# Fitting a minibinder to a PadR family regulator

The surface this binder covers is a patch of helices and loops on a PadR family transcriptional regulator from Eubacteriales. It mixes leucine, isoleucine, methionine and valine with polar and charged residues, many of them lysines. The binder is a 70-residue miniprotein that laid three helices against it.

The target sequence, which may be one domain of the full protein: MANRSNFYKLEMLILSILKKEDCYGYQITKSIKERSKGVISVGDGTMYNILYKMMDEGFVSSYDKIVGRKVRVYYHLEESGRKYLDEL

The starting binder: MSREERFLYLLGAAMEKIPDFPDNVAAAQDPSLSEEERERAERKANRQLRWVIREGERALEEEERREAAQ

Predicted structure:
Amino acid sequence: MANRSNFYKLEMLILSILKKEDCYGYQITKSIKERSKGVISVGDGTMYNILYKMMDEGFVSSYDKIVGRKVRVYYHLEESGRKYLDEL
Amino acid sequence: MSREERFLYLLGAAMEKIPDFPDNVAAAQDPSLSEEERERAERKANRQLRWVIREGERALEEEERREAAQ
């Protein structure tokens, strides 16, 4: 239905965040919303769809990390993703 | 404060320098506008977002250079 990317630069934003530090998904969505003062609000489904597309393309990978008593899925920027980010 | 948290703080500060950015984001999602009008607003919002990301990165690198020189 809505195949139009609302903000194609969301890939750029997410990759820029991961370039600074590996992050888990909720950390990414919460930080974007807080720092944009709600102007940019990325739904969990949309954010994960973008991450999964970039993982399929080899730009991002994921791994499990134990934080306290919880297991969180962290996302990591791969070298090919860094190169893609440089072109954006 | 982690590098990621500092970057996002600086990104927020950069967004405050573009007062019409929220208007462009809202227009891109406004169902009362034509598709063409929404696409124009989306392109403007994306250009502004690109600038904000670049400015946040530049500001972070500047802070890191100053810290390394201390």

Every complex here was modelled, and every binding outcome is a prediction drawn from those models, with nothing measured. In each round, a script made one or two swaps in the incumbent, the best design up to that point.

## Round 1: E42K and N46I

Together, E42K and N46I in helix 3 were predicted to diminish binding sharply. Binder E42 had rested on target N6, and binder N46 against target F7, Y8 and K9. The variant could not be placed reliably and was dropped. Adding positive charge near a lysine or losing a polar amide might have hurt, but the effects cannot be separated.

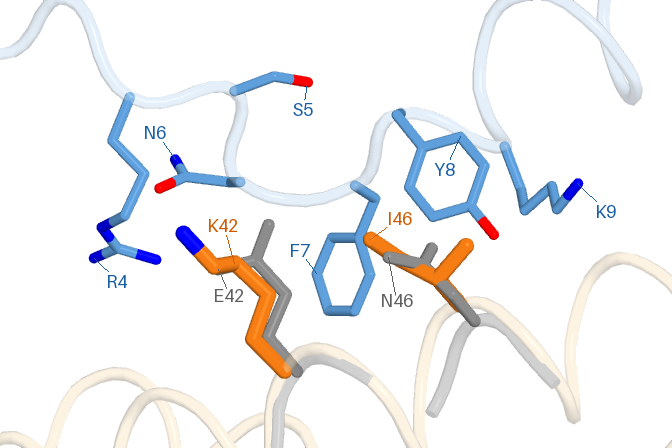
E42K and N46I laid onto the earlier pose, with old side chains in gray, new ones in orange and target residues R4 through K9 in blue. Throughout, dashed lines are the polar contacts of just the one model drawn; only those that persist from model to model count as bonds in the text.

## Round 2: F7S and F21M

With F7S and F21M, the design was expected to be a much weaker binder, so the incumbent stayed. The binder's F7, in helix 1, had lain against target S16 and K20, while its F21, in helix 2, covered target V39 and I40. No dependable pose emerged, plausibly because two separate patches lost their aromatic cover at once.

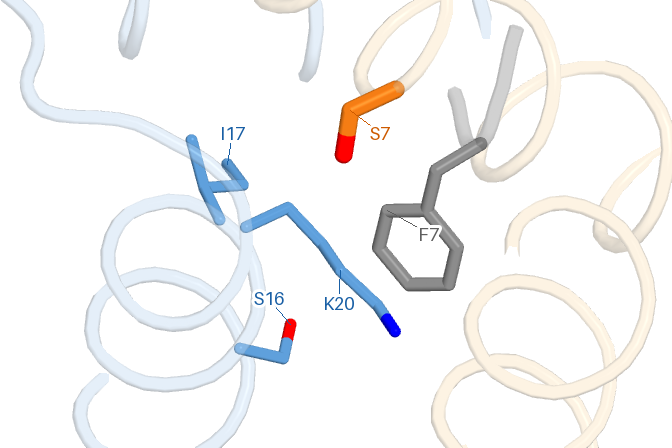
The binder's F7S swap beside target S16, I17 and K20.

## Round 3: Y9R

Y9R in helix 1 was predicted to be tolerated, with no advantage, and was not kept. Tyrosine and arginine both only grazed target R35, which may be why the new positive charge mattered little. Elsewhere, binder F7 picked up a contact with target I17.

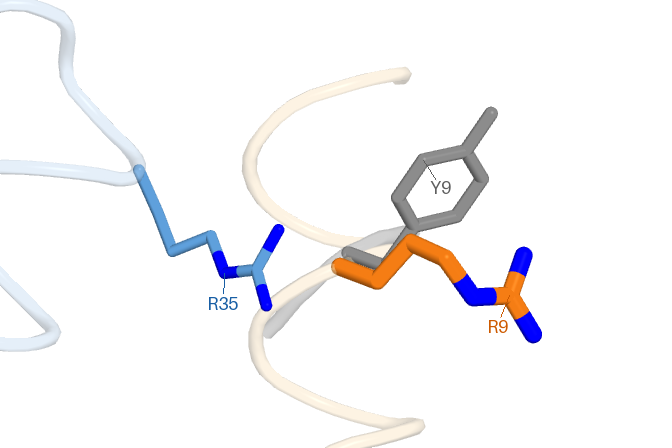
Y9R next to target R35.

## Round 4: E57D

E57D in helix 3 was predicted to boost binding greatly, and the variant became the incumbent. Both glutamate and aspartate formed a salt bridge with target K20, but aspartate is one methylene shorter. Binder R54 also gained a hydrogen bond to the backbone of target L88. The shorter link may have let the helix settle more favorably, although these modest changes do not fully explain so large a gain.

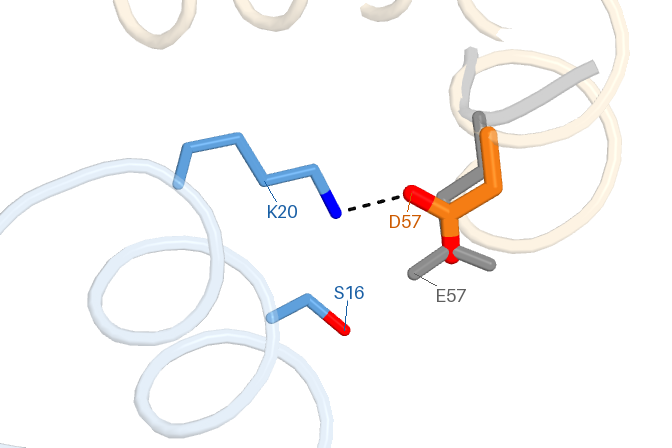
E57D with target S16 and K20.

## Round 5: L11F and G56A

The design carrying L11F and G56A was expected to be a much stronger binder, and both swaps were carried forward. In helix 1, L11 had touched target L13; the larger phenylalanine kept that contact and reached target R35 too. Position 56, in helix 3, had no lasting contact with the target before or after. The ring may have filled space better and alanine may have steadied the helix, but neither was tested alone.

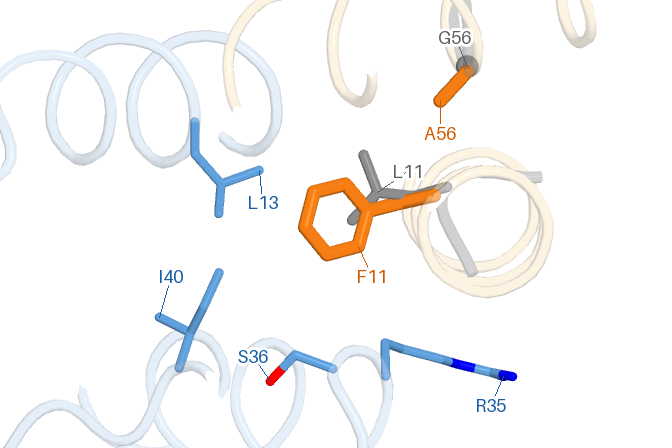
L11F and G56A, shown with target L13, R35, S36 and I40.

## Round 6: L8D

L8D in helix 1 was predicted to be severely damaging and was discarded. The leucine had nestled among target I17, S31 and R35, and the aspartate variant found no convincing pose. The likely reason is that a short, charged side chain is costly to shield from water and covers isoleucine poorly, even with an arginine nearby.

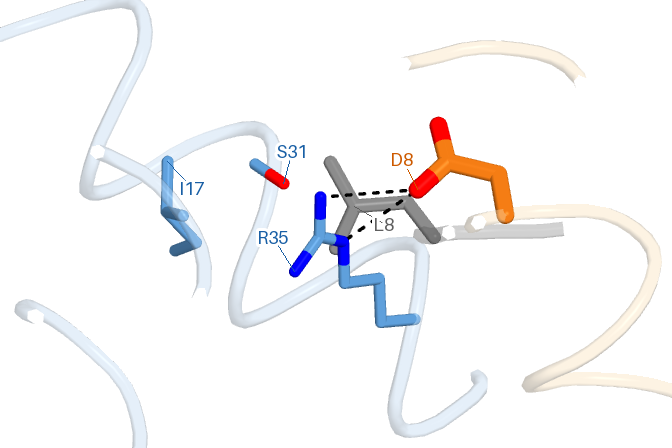
L8D among target I17, S31 and R35.

## Round 7: S2N and R50Y

Predicted binding was about the same after S2N and R50Y, so the incumbent held. Near the binder's N-terminus, serine's hydrogen bond to target E21 gave way to a glancing contact. In helix 3, tyrosine preserved arginine's contacts with target K9 and M12 and its hydrogen bond to the target's L88 backbone, while also leaning on L88. Like-charge pairings of binder R50 with target K9 and binder E4 with target E21 disappeared, without a net benefit.

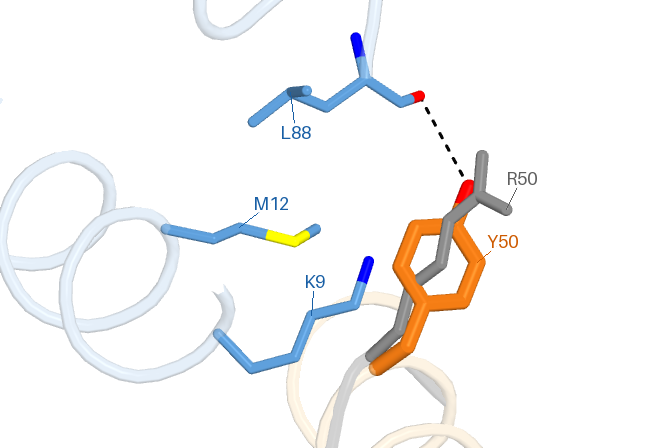
R50Y beside target K9, M12 and L88.

## Round 8: Y9E and I53E

Y9E with I53E was predicted to diminish binding heavily, and neither was kept. In the incumbent, binder Y9 lay against target R35, and I53 in helix 3 covered target M12 and L13. The variant had no trustworthy placement. A carboxylate facing those two hydrophobic residues is a reasonable suspect, though Y9E may have contributed.

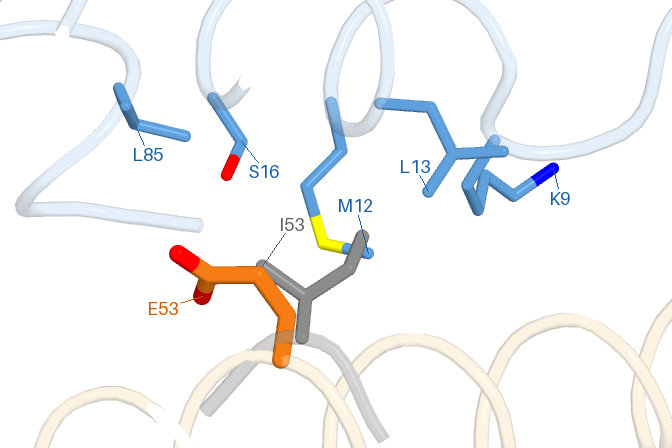
I53E with nearby target residues, including M12 and L13.

## Round 9: L8D and E42R

Combining L8D with E42R was expected to give a far weaker binder, leaving the incumbent in place. Binder L8 had sat against target I17, S31 and R35, whereas E42 only brushed target N6. The new complex could not be modelled with confidence. Since L8D alone had done the same, it was probably enough to explain the loss.

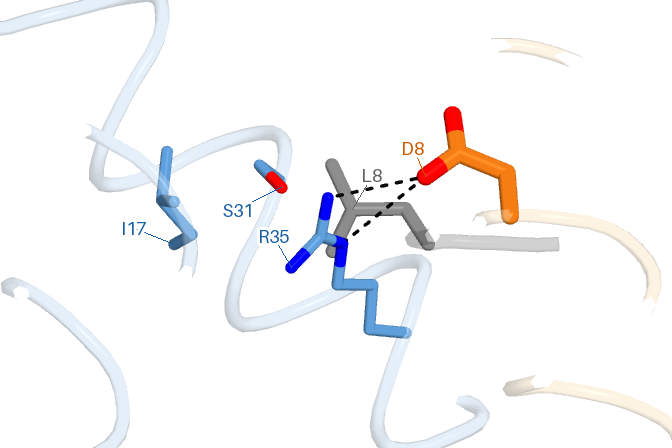
The L8D swap facing target I17, S31 and R35.

## Round 10: F21V

F21V in helix 2 was predicted to be damaging and was set aside. Phenylalanine had spanned target V39 and I40, but valine scarcely reached V39. Binder F11 gained a contact with target S36, while binder N46 stopped packing against target Y8. Valine appears too small to cover this hydrophobic loop.

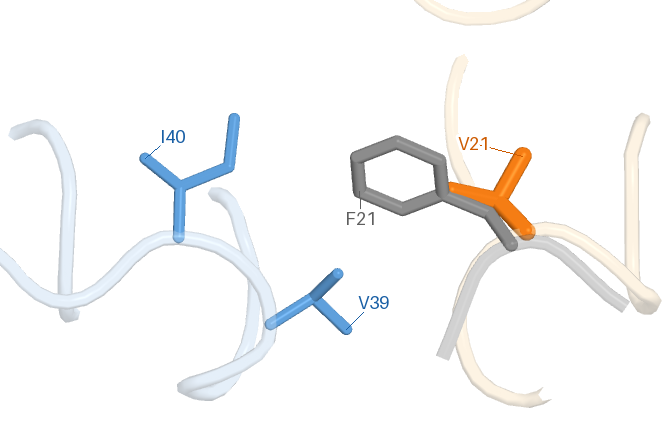
F21V opposite target V39 and I40.

## Round 11: F21W and D30R

F21W and D30R were together predicted to diminish binding, and the incumbent remained. Tryptophan still covered target V39 and I40 and extended to S36; binder loop position 30 made no steady contact either way. Along binder helix 1, F11 gained target S36 and M15 gained target K37, but E4 lost its packing on target E21 and L8 lost target S31. The bulkier ring may have nudged that helix, though an effect of D30R cannot be excluded.

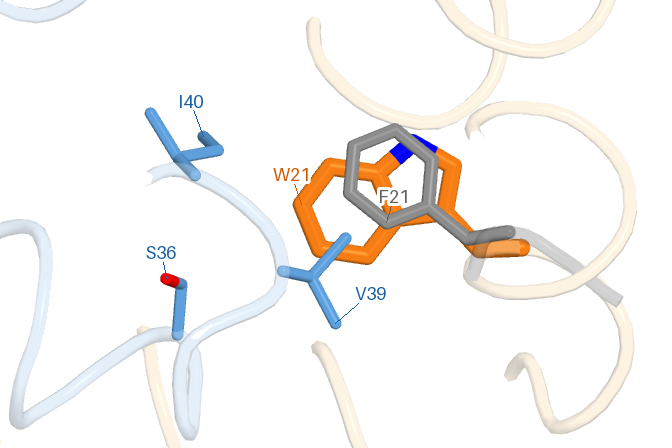
F21W with target S36, V39 and I40.

## Round 12: E42Y and R50W

The helix 3 pair E42Y and R50W was predicted to be neutral and was not adopted. Where glutamate had skimmed target N6, tyrosine lay against target R4, F7 and Y8. Tryptophan kept the contacts with target K9 and M12, shedding both the like-charge pairing and the hydrogen bond to target L88. Gains and losses may have cancelled, or both positions may simply be permissive.

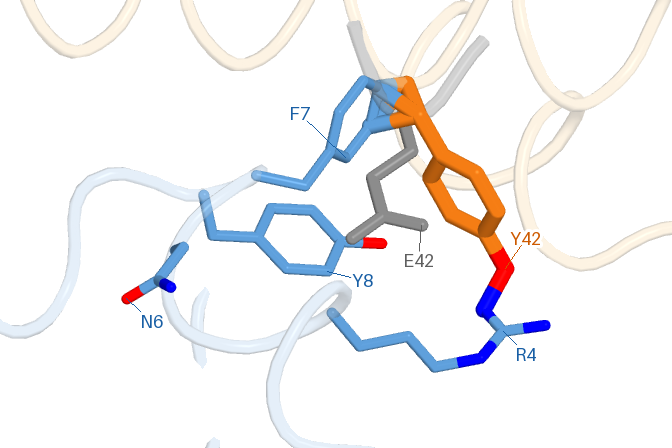
E42Y near target R4, N6, F7 and Y8.

## Round 13: E4M and L8M

The helix 1 pair E4M and L8M was predicted to be advantageous, giving a new incumbent. Binder E4 had touched target E21 and C23, bringing two negative charges close. Methionine kept those contacts without the charge, added target I17 and Q27, and hydrogen-bonded to E21 through its backbone. Binder M8 retained target I17, S31 and R35 and also reached I32. Less repulsion and fuller packing are both plausible causes, and the credit belongs to the pair.

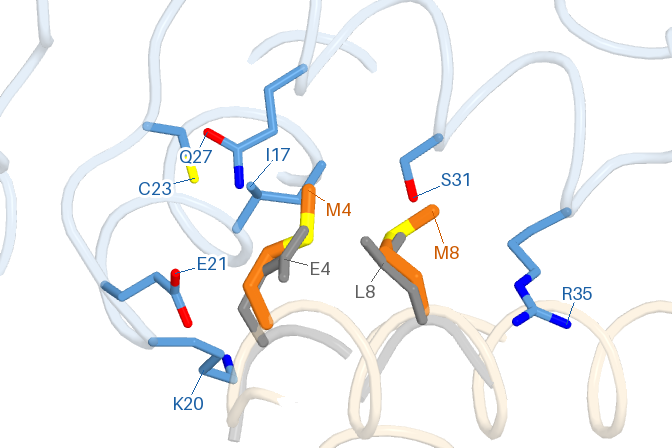
E4M and L8M with target residues including I17, E21, C23, Q27, S31 and R35.

## Round 14: L49A and R50H

L49A and R50H in helix 3 left predicted binding essentially level and were not retained. Leucine had touched target K9 and I40, whereas alanine touched Y8 and K9. Histidine, like tyrosine earlier, met target K9, M12 and L88 and kept the hydrogen bond to the L88 backbone. Binder N46 lost its contact with target F7 and its bond to the target's K9 backbone. New contacts from binder M4, F11 and M15 to target S31, I40 and V39, respectively, may have compensated.

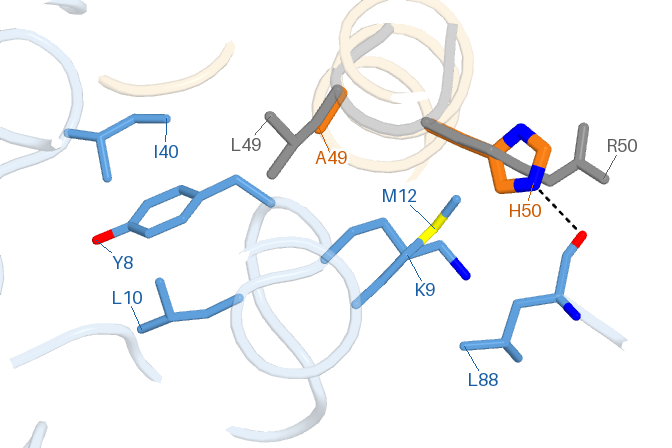
L49A and R50H with target residues including Y8, K9, M12, I40 and L88.

## Round 15: Y9D and F11D

After Y9D and F11D in helix 1, the design was expected to be a much weaker binder and was rejected. Binder Y9 had rested on target R35, and binder F11 on target L13. No reliable pose was found with the aspartates. Putting a charge against leucine probably hurt, and aspartate also tends to destabilize helices, but neither swap was isolated.

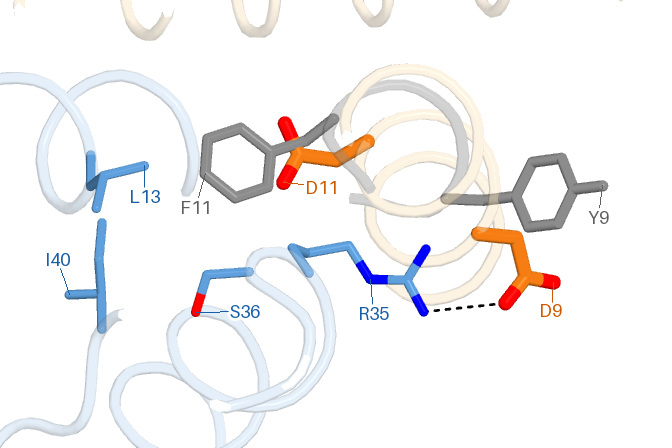
Y9D and F11D beside target L13, R35, S36 and I40.

## Round 16: E42R and R54E

Two charge reversals in helix 3, E42R and R54E, were predicted to be tolerated without displacing the incumbent. Arginine 42 kept the contact with target N6 and added a hydrogen bond to it. Binder position 54 lost its bond to the target's L88 backbone and only grazed target M12. One bond may have offset the other. The result also suggests that positive charge at position 42 does not by itself explain round 1.

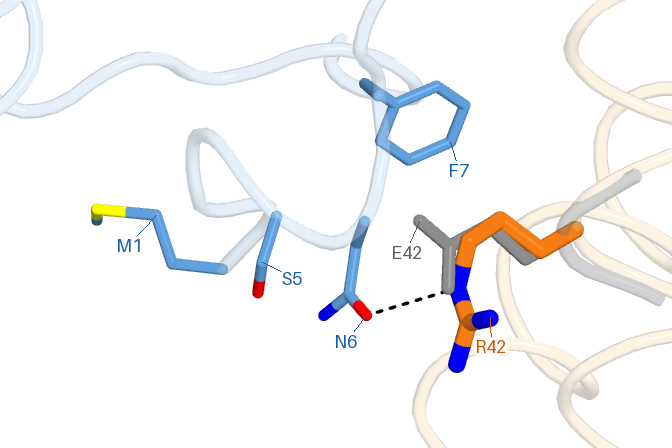
E42R near target M1, S5, N6 and F7.

## Round 17: S2N

On its own, S2N was predicted to make little difference to binding, and it was not kept. Asparagine took over serine's hydrogen bond to target E21, while binder M4 lost its backbone bond to that residue. Either small polar side chain seems to suit this loop position.

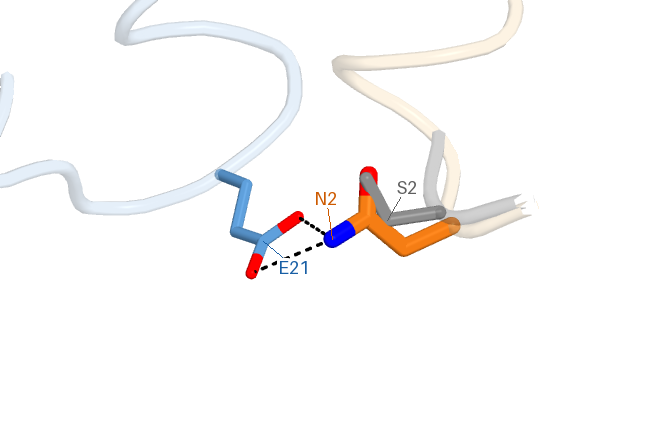
S2N beside target E21.

## What this target wants from a binder

The best design came from round 13 and carried E4M, L8M, L11F, G56A and E57D. Its interface was modelled with confidence, and it was expected to be a far stronger binder than the starting design.

Its sequence: MSRMERFMYLFGAAMEKIPDFPDNVAAAQDPSLSEEERERAERKANRQLRWVIREADRALEEEERREAAQ

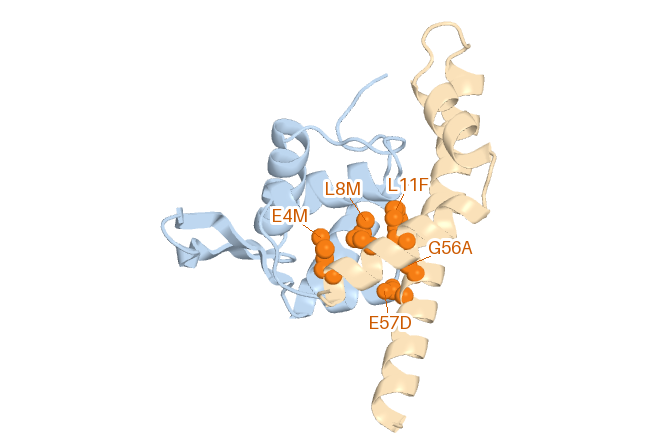
The whole final complex, with the target in pale blue, the binder in pale orange and the side chains that differ from the start as orange spheres.

The predictions favor hydrophobic cover over the target's L13, I17 and I32. Binder helix 1 supplied it through methionines at 4 and 8 and phenylalanines at 7 and 11, although the gains there came from paired swaps. Over target V39 and I40, they favor phenylalanine at binder position 21: valine fared worse, as did tryptophan when accompanied by D30R.

On helix 3, the clearest preference is aspartate at 57, paired with target K20. Hydrophobic I53 over target M12 and L13 also looks worth keeping, as does N46, whose polar side chain suits the backbone of target Y8 and K9. Both were changed only alongside another residue. Binder positions 2, 42, 49, 50 and 54 accepted alternatives without a net gain, and position 9 accepted arginine.

Above all, the predictions argue against acidic residues on the binder's hydrophobic face, shown directly at position 8 and suggested at 11 and 53. They also give no reason to add bulk just to make more contacts, since the larger rings tried at 42 and 50 brought no predicted improvement.